Student: The target is large ribosomal subunit protein bL9 from Phycisphaerales.

Target sequence: MPKTLQLLLTENVENLGIVGDVVKVRSGFARNYLLPRELATEPSEEKVQALAARRADAERQLVELRKQREGMISKLDNYELTLQRACNDQGLLYGSVTQHDIALALRAAGFDVRDRDVRLGQTIKRIDSYEITVKPESDLEASIKLWVVADRKLESVDDREEMEFDAEGELVENQPEPAAEAEAEAKPTEA

Starting minibinder: DFFFIFEIMEEHPEELRDFFDKIKDLDLDDIYDSDYFRYIFKEMLKIALKFEDEELSKDELEDIYEYLRDKENAEFFYYYFLDIIEDEEDDE

The two are predicted to dock like this:
Amino acid sequence: MPKTLQLLLTENVENLGIVGDVVKVRSGFARNYLLPRELATEPSEEKVQALAARRADAERQLVELRKQREGMISKLDNYELTLQRACNDQGLLYGSVTQHDIALALRAAGFDVRDRDVRLGQTIKRIDSYEITVKPESDLEASIKLWVVADRKLESVDDREEMEFDAEGELVENQPEPAAEAEAEAKPTEA
Amino acid sequence: DFFFIFEIMEEHPEELRDFFDKIKDLDLDDIYDSDYFRYIFKEMLKIALKFEDEELSKDELEDIYEYLRDKENAEFFYYYFLDIIEDEEDDE
Repeated sequence: MPKTLQLLLTENVENLGIVGDVVKVRSGFARNYLLPRELATEPSEEKVQALAARRADAERQLVELRKQREGMISKLDNYELTLQRACNDQGLLYGSVTQHDIALALRAAGFDVRDRDVRLGQTIKRIDSYEITVKPESDLEASIKLWVVADRKLESVDDREEMEFDAEGELVENQPEPAAEAEAEAKPTEA
Repeated sequence: DFFFIFEIMEEHPEELRDFFDKIKDLDLDDIYDSDYFRYIFKEMLKIALKFEDEELSKDELEDIYEYLRDKENAEFFYYYFLDIIEDEEDDE
């Protein structure tokens, strides 16, 4: 018979319970994990009552979180996300798009998603469109459309033009068409 | 409470011991490296598939995988199941 004991949780412990729950655990788990981390204590009627308000608040917060996720999922379904990335002539990214990159972009768009909610089996390495599943709960999911697009046109190569002015303050160079940039990192057009 | 795969592992201490024999020499910090984690996850899956007739859903497997990538969750899992093995040794 394994040795077990009852402990009162003083904090929420995922997979075990919430603050104020009295849980039955193996003695080694209590000694090696729960007690050293101050996640639990010896139960007493007095301590259970002292934690009752925190327990009620924790229950309420779980219900509210679920409602927020339900509302988020309805808005997130069929959402279209666009990411611009550098790539070679064949559309292969110089880096990749990771689970974290997608989650960060979704959070920037106002969706409160965790990295692990974004289901991505392999990092994305090509310019393309992807269907991405976002799953904050085991029974709540949405599918978004991710567009990974090039951040520059590969064969439009007028990268950067430096403007020069003559003594009258007029532009010196004859420019074929404005493809200038943006600024400091434009690539040269010459071959 | 737990994922179903963890319940299967809890009920089969001999296989759980074989699992821990394969990982016992790994540093906990090494467990969170993606290569070691993939190895550990595959070994867990072998236990579940040995004793479960129905196929585990891809969604459940992905949920377990993402759960264990978190260091605190992996530490919870490690210490929880380690004690089962230690109790089983004491009973013999």

Every structure and binding outcome here is a computational prediction, and none comes from an assay.

Take Glu10Asp, in the binder's first helix. The starting design has no reliable pose, so Glu10 has no known partner. Which is predicted to bind more tightly, mutant or original?

Tutor: The original, which remains the incumbent. Aspartate keeps the charge but is less comfortable in a helix. That might matter, though the mutant has no reliable pose to examine either.

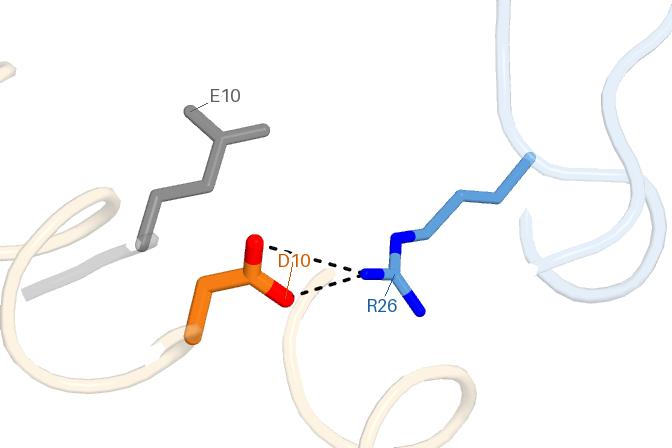
Glu10Asp with target Arg26, showing the old side chain in gray, the new in orange and target residues in blue. Here and below, any dashes link polar atoms that lie close in one sampled model; only those that persist from model to model count as bonds in the text.

Student: Any binding penalty from Asp1Tyr at the binder's tip plus Asp63Trp in helix 4? Neither aspartate has a known contact.

Tutor: Yes, a predicted penalty. Two charges give way to bulky rings, but the placement stays uncertain, so contacts cannot explain it.

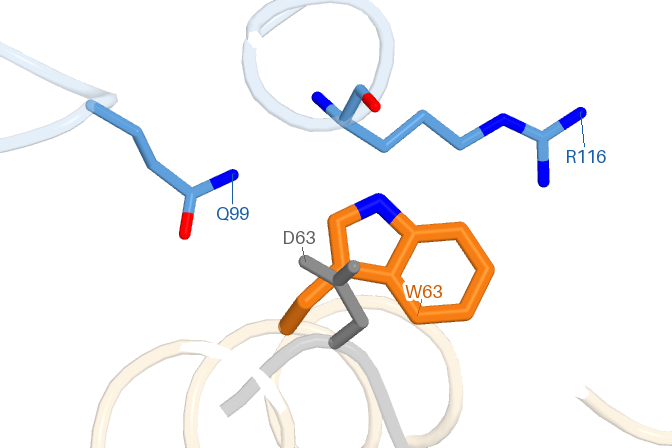
Asp63Trp with target Gln99 and Arg116.

Student: Do Arg69Tyr in helix 4 and Phe76Gly in helix 5, also without known partners, make the binder stickier?

Tutor: No, it is predicted to be less sticky, and still finds no dependable pose. Glycine removes a large hydrophobic side chain and tends to loosen helices, but either mutation could be responsible.

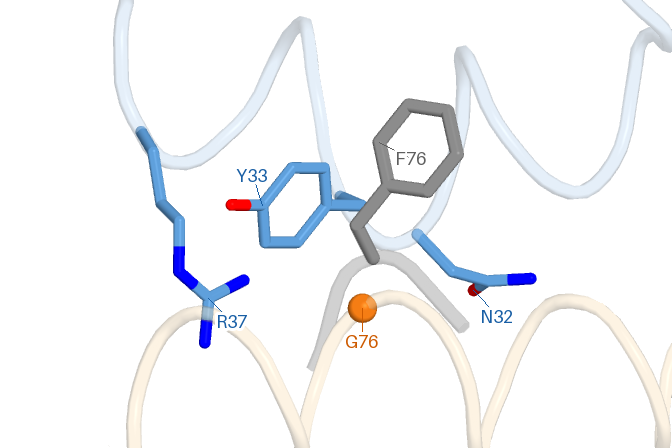
Phe76Gly with target Asn32, Tyr33 and Arg37.

Student: Tyr79 in helix 5 is likewise unplaced. Estimate whether Tyr79Phe improves, impairs or maintains binding.

Tutor: It likely maintains predicted binding, so the incumbent stays. A pose does emerge, with Phe79 against the target's Phe29, Asn32 and Tyr33. The hydroxyl seems to matter little at this stage.

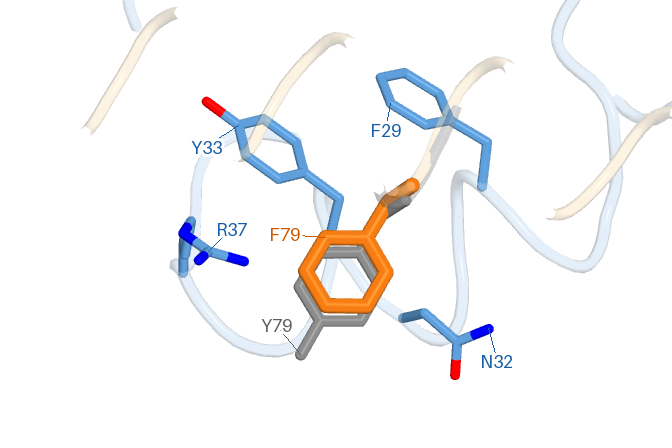
Tyr79Phe with target Phe29, Asn32, Tyr33 and Arg37.

Student: Rate Phe3Leu in helix 1 together with Lys58Glu, Glu66Asn and Tyr67Met in helix 4. The old residues have no established contacts.

Tutor: Beneficial, by prediction, and all four carry forward. Asn66 hydrogen-bonds to target Gln99, and Met67 rests against target Arg116, while Leu3 and Glu58 have no lasting partners. A neutral amide and a flexible hydrophobic chain may suit that patch, though no single mutation can be credited.

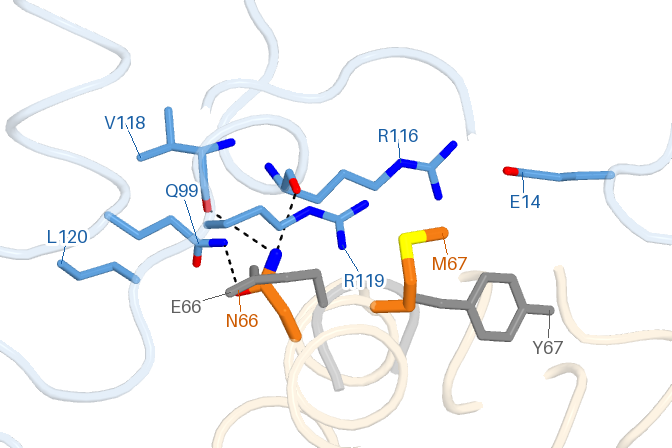
Glu66Asn and Tyr67Met with target residues including Gln99, Arg116 and Arg119.

Student: Phe6, in helix 1, only grazes target Asn15. Which binds more tightly, the Phe6His mutant or the incumbent?

Tutor: The mutant is predicted to, and it takes over. His6 has no stable contact, but the pose shifts. Binder Glu52 gains a salt bridge to target Arg26 and binder Phe77 meets target Asn15, while binder Asp63 stops leaning on target Arg119. The benefit is probably indirect.

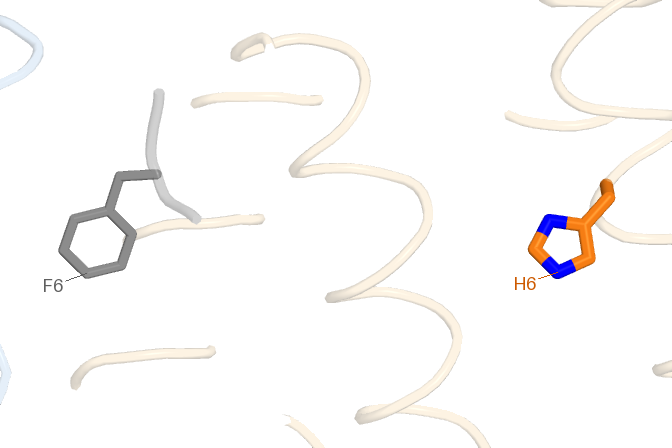
Phe6His, with no target residue near enough to draw.

Student: Any penalty from Glu52Val, at the helix 3 residue that now pairs with target Arg26?

Tutor: Yes, a predicted penalty. Val52 makes no consistent contact. Short and uncharged, it cannot form the salt bridge, which suggests an acid is useful here.

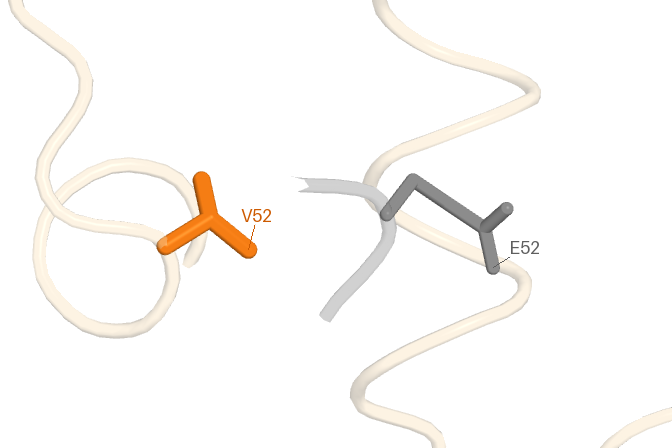
Glu52Val, with no target residue near enough to draw.

Student: Ser34 in helix 3 has no regular partner. Arg69 lies against target Gln99 and hydrogen-bonds to it and to the backbone of target Leu120. Do Ser34Glu and Arg69Lys make the binder stickier?

Tutor: Yes, stickier in the prediction, and both are kept. Glu34 has no partner either, and Lys69 retains only the Gln99 hydrogen bond. Binder Asp59 gains salt bridges to target Arg119 and Lys135, binder Asp63 loses its bridge to Lys135, and binder Asn66 settles against target Arg116. The gain may come from this rearrangement.

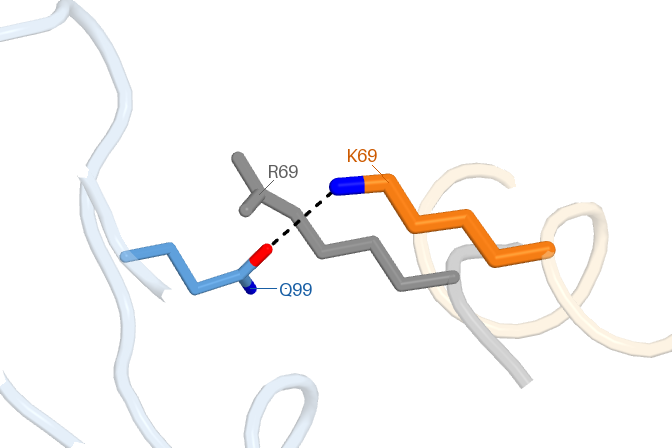
Arg69Lys with target Gln99.

Student: Tyr80, in helix 5, rests on target Phe29. Does Tyr80Gln improve, impair or maintain binding?

Tutor: It likely impairs it, with a large predicted loss. Gln80 still meets Phe29, but a polar amide is probably a poor substitute for a ring there. Binder Asp83 gains a hydrogen bond to the target's Gly28 backbone, while the binder's links to target Glu14 and those from Glu52 and Asp59 to target Arg26 and Lys135 disappear.

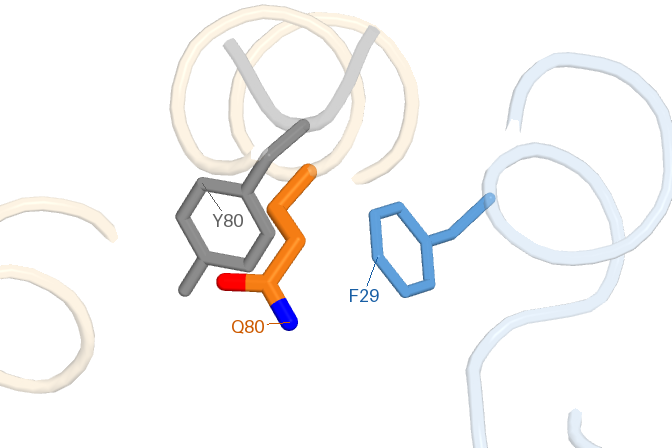
Tyr80Gln with target Phe29.

Student: Rate Glu52Ala, Asp63Glu, Lys69Asn and Glu75His together. The old residues bond to target Arg26, Arg119, Gln99 and Arg37, respectively.

Tutor: Very harmful, by prediction. The binder no longer has a reliable pose. Removing the acids that face Arg26 and Arg37 is a plausible cause, but the four effects cannot be separated.

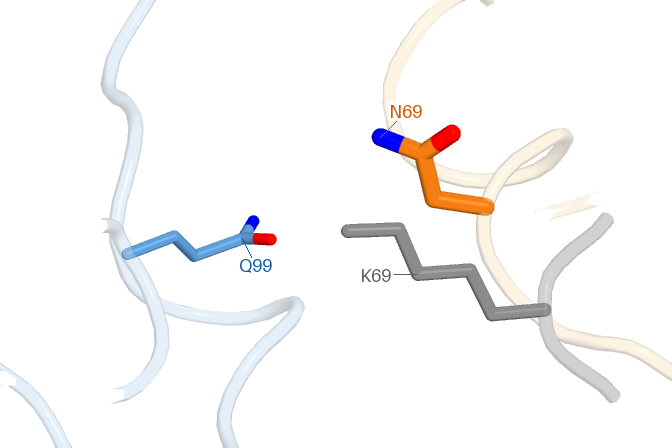
Lys69Asn with target Gln99, the mutant overlaid on the incumbent's pose.

Student: Consider Glu52Asp, Lys69Arg, Glu72Lys and Asp83Ala. Glu52 and Asp83 both form salt bridges with target Arg26, and Asp83 also touches target Gly28. Lys69 bonds to target Gln99, and Glu72 brushes target Tyr33. Which binds more tightly, mutant or incumbent?

Tutor: The mutant, in the model, and it becomes the incumbent. Asp52 keeps its bridge. Arg69 keeps the hydrogen bond and lies along target Gln99 and Asp115, while Lys72 still brushes Tyr33. Ala83 gives up a bridge but nestles against target Arg26, Gly28 and Phe29. Elsewhere, binder Met67 and Asp87 meet target Arg116 and Lys3, while binder Asp59 loses its bridge to target Arg119. Closer packing may outweigh the losses, though the credit belongs to the set.

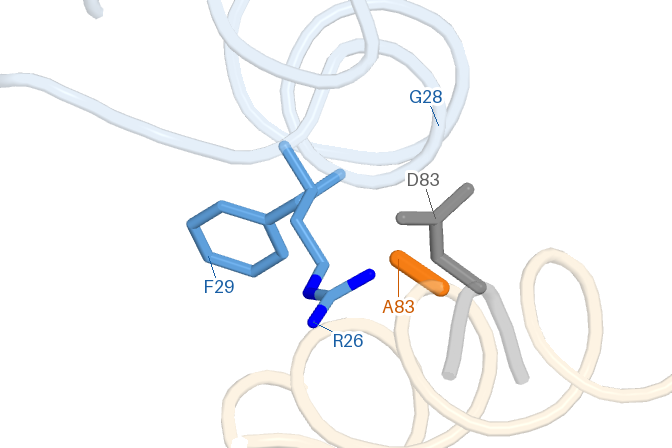
Asp83Ala with target Arg26, Gly28 and Phe29.

Student: Any penalty from Asp59Glu? That helix 4 aspartate pairs with target Lys135.

Tutor: None predicted, and no bonus either, so Asp59 stays. Glu59 makes the same salt bridge, suggesting that the flexible lysine accommodates either length of acid.

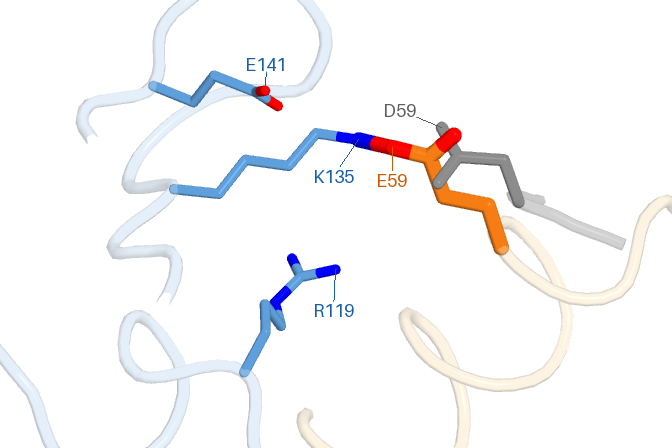
Asp59Glu with target Arg119, Lys135 and Glu141.

Student: In helix 5, Lys72 skims target Tyr33, and Glu86 skims target Arg31 and Asn32. Do Lys72Asn and Glu86Asn make the binder stickier?

Tutor: No, less sticky by prediction. Asn72 still skims Tyr33, Asn86 has no regular contact, and binder Asp87 leaves target Lys3. Binder Asp59 and Asn73 regain bonds to target Arg119 and Glu14. Perhaps the removed charges complemented nearby Glu14 and Arg31, but the contacts give no clear answer.

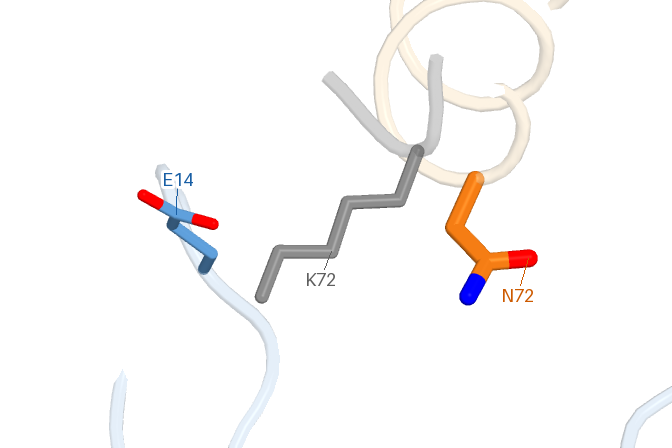
Lys72Asn with target Glu14.

Student: Estimate the effect of Glu34Leu, Glu62Lys, Asp70Leu and Phe77Ile. Glu34 has no partner, Glu62 grazes target Arg119, Asp70 sits near the like-charged target Glu14, and Phe77 rests on target Asn15.

Tutor: They likely impair binding, and the predicted drop is large. None of the new residues holds a contact. The pose shifts, and binder Arg38, Asp52 and Asp59 lose their bonds to target Leu120, Arg26 and Lys135. Replacing three acids, one with lysine, may suit this largely basic surface poorly, and the lost ring could also matter.

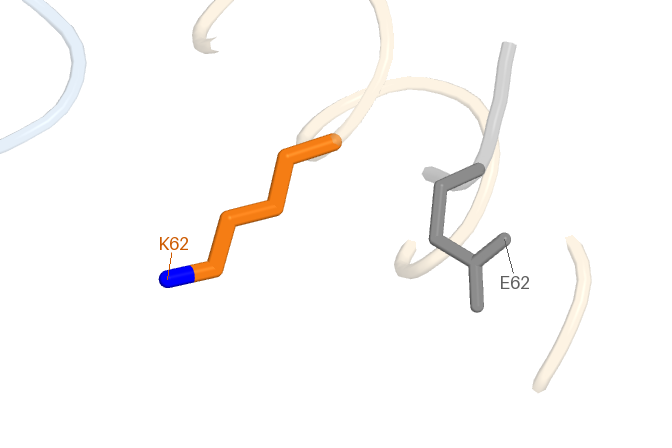
Glu62Lys, with no target residue near enough to draw.

Student: Rate Asp70Glu with Glu92Gln. Asp70 is in the loop between helices 4 and 5, near target Glu14, and Glu92 is the binder's unengaged last residue.

Tutor: Beneficial, the prediction says, and both carry forward. Glu70 is still close to Glu14, but now lies against target Arg116 and forms a salt bridge with it. Gln92 remains unengaged. Glutamate's extra reach is a plausible explanation, although it is not tested alone.

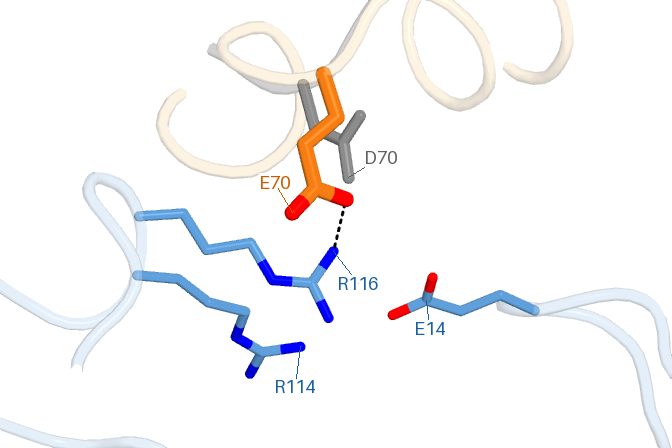
Asp70Glu with target Glu14, Arg114 and Arg116.

Student: Tyr80 still rests on target Phe29. Which binds more tightly, Tyr80Met or the incumbent?

Tutor: The incumbent is predicted to. Met80 keeps the Phe29 contact, and binder Glu86 even gains a salt bridge with target Arg31. Since both methionine and glutamine touch Phe29 yet fall short, the broad aromatic ring probably matters.

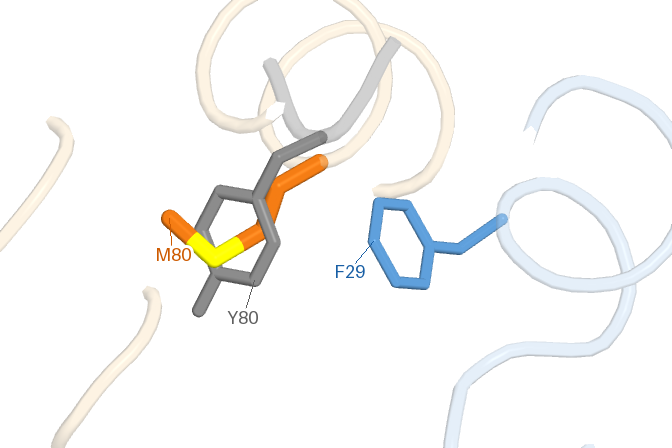
Tyr80Met with target Phe29.

Student: Any penalty from Glu10Asp with Glu62Leu? Glu10 has no regular partner, and Glu62, in helix 4, lightly touches target Arg119 and Leu120.

Tutor: Yes, a large predicted penalty. Asp10 remains unengaged. Leu62 presses against Arg119, while binder Arg69 loses its packing against target Gln99. Leucine can meet the arginine's stalk but cannot complement its charge, which may be the cost.

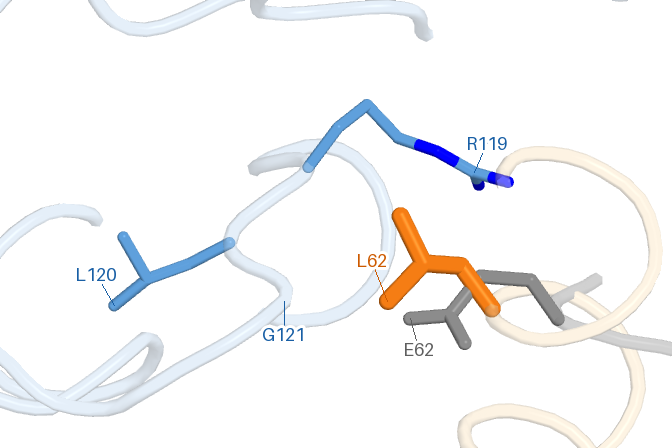
Glu62Leu, from the double mutant, with target Arg119, Leu120 and Gly121.

Student: Does Glu62Leu alone, replacing that same lightly touching glutamate, make the binder stickier?

Tutor: No, far less sticky in the prediction, so it needs no help from Glu10Asp to do harm. Leu62 lies against target Arg119 and Leu120, but binder Asp35, Arg38 and Asp52 lose their packing on target Gln122, packing on Gly121 and bridge to Arg26, respectively. Together with the mutant containing Lys62, this suggests that negative charge matters here even with little direct contact.

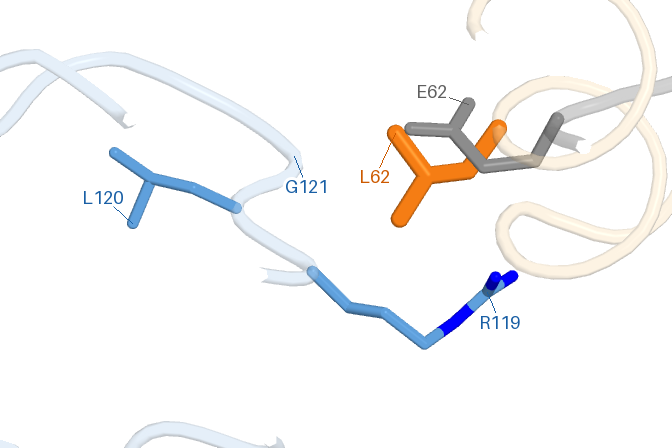
Glu62Leu alone with target Arg119, Leu120 and Gly121.

Student: Which design comes out best overall?

Tutor: The incumbent formed by adding Asp70Glu and Glu92Gln. It is predicted to bind far better than the start, with a confidently modelled interface.

Final sequence: DFLFIHEIMEEHPEELRDFFDKIKDLDLDDIYDEDYFRYIFKEMLKIALKFDDEELSEDELEDIYNMLREKKNAEFFYYYFLAIIEDEEDDQ

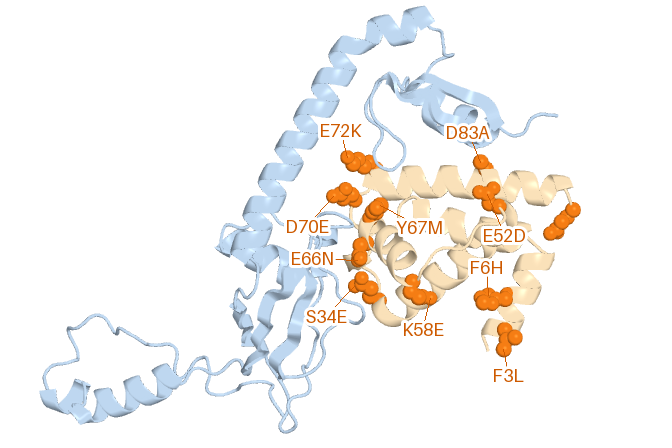
The whole final complex, with the target pale blue, the binder pale orange and side chains that differ from the start as orange spheres.

Student: What does this target want from a binder?

Tutor: The predictions favor an aromatic face on helix 5, flanked by matching charges. Binder Phe76 covers target Val13, Asn15, Leu16, Phe29 and Tyr33. Binder Tyr79, Tyr80 and the small Ala83 gather around Phe29, and binder Phe77 meets Asn15. The evidence for a ring is clearest at position 80.

They also favor acids opposite the target's basic residues. Binder Asp52 and Asp87 pair with Arg26, Asp35 with Lys125, Asp59 with Lys135, Asp63 with Arg119, Glu70 with Arg116, Glu75 with Arg37, and Asp91 with Lys3. Either acid serves at position 59. Binder Lys72 supplies the opposite charge for target Glu14.

Hydrogen bonds complete the modelled interface, from binder Asn66 and Arg69 to target Gln99, and from binder Arg38 to the target backbone at Leu120 and Gly121.

The predictions argue against replacing Tyr80 with a nonaromatic chain, or swapping the acids at binder positions 52 and 62 for hydrophobic residues, even when the swap adds contact.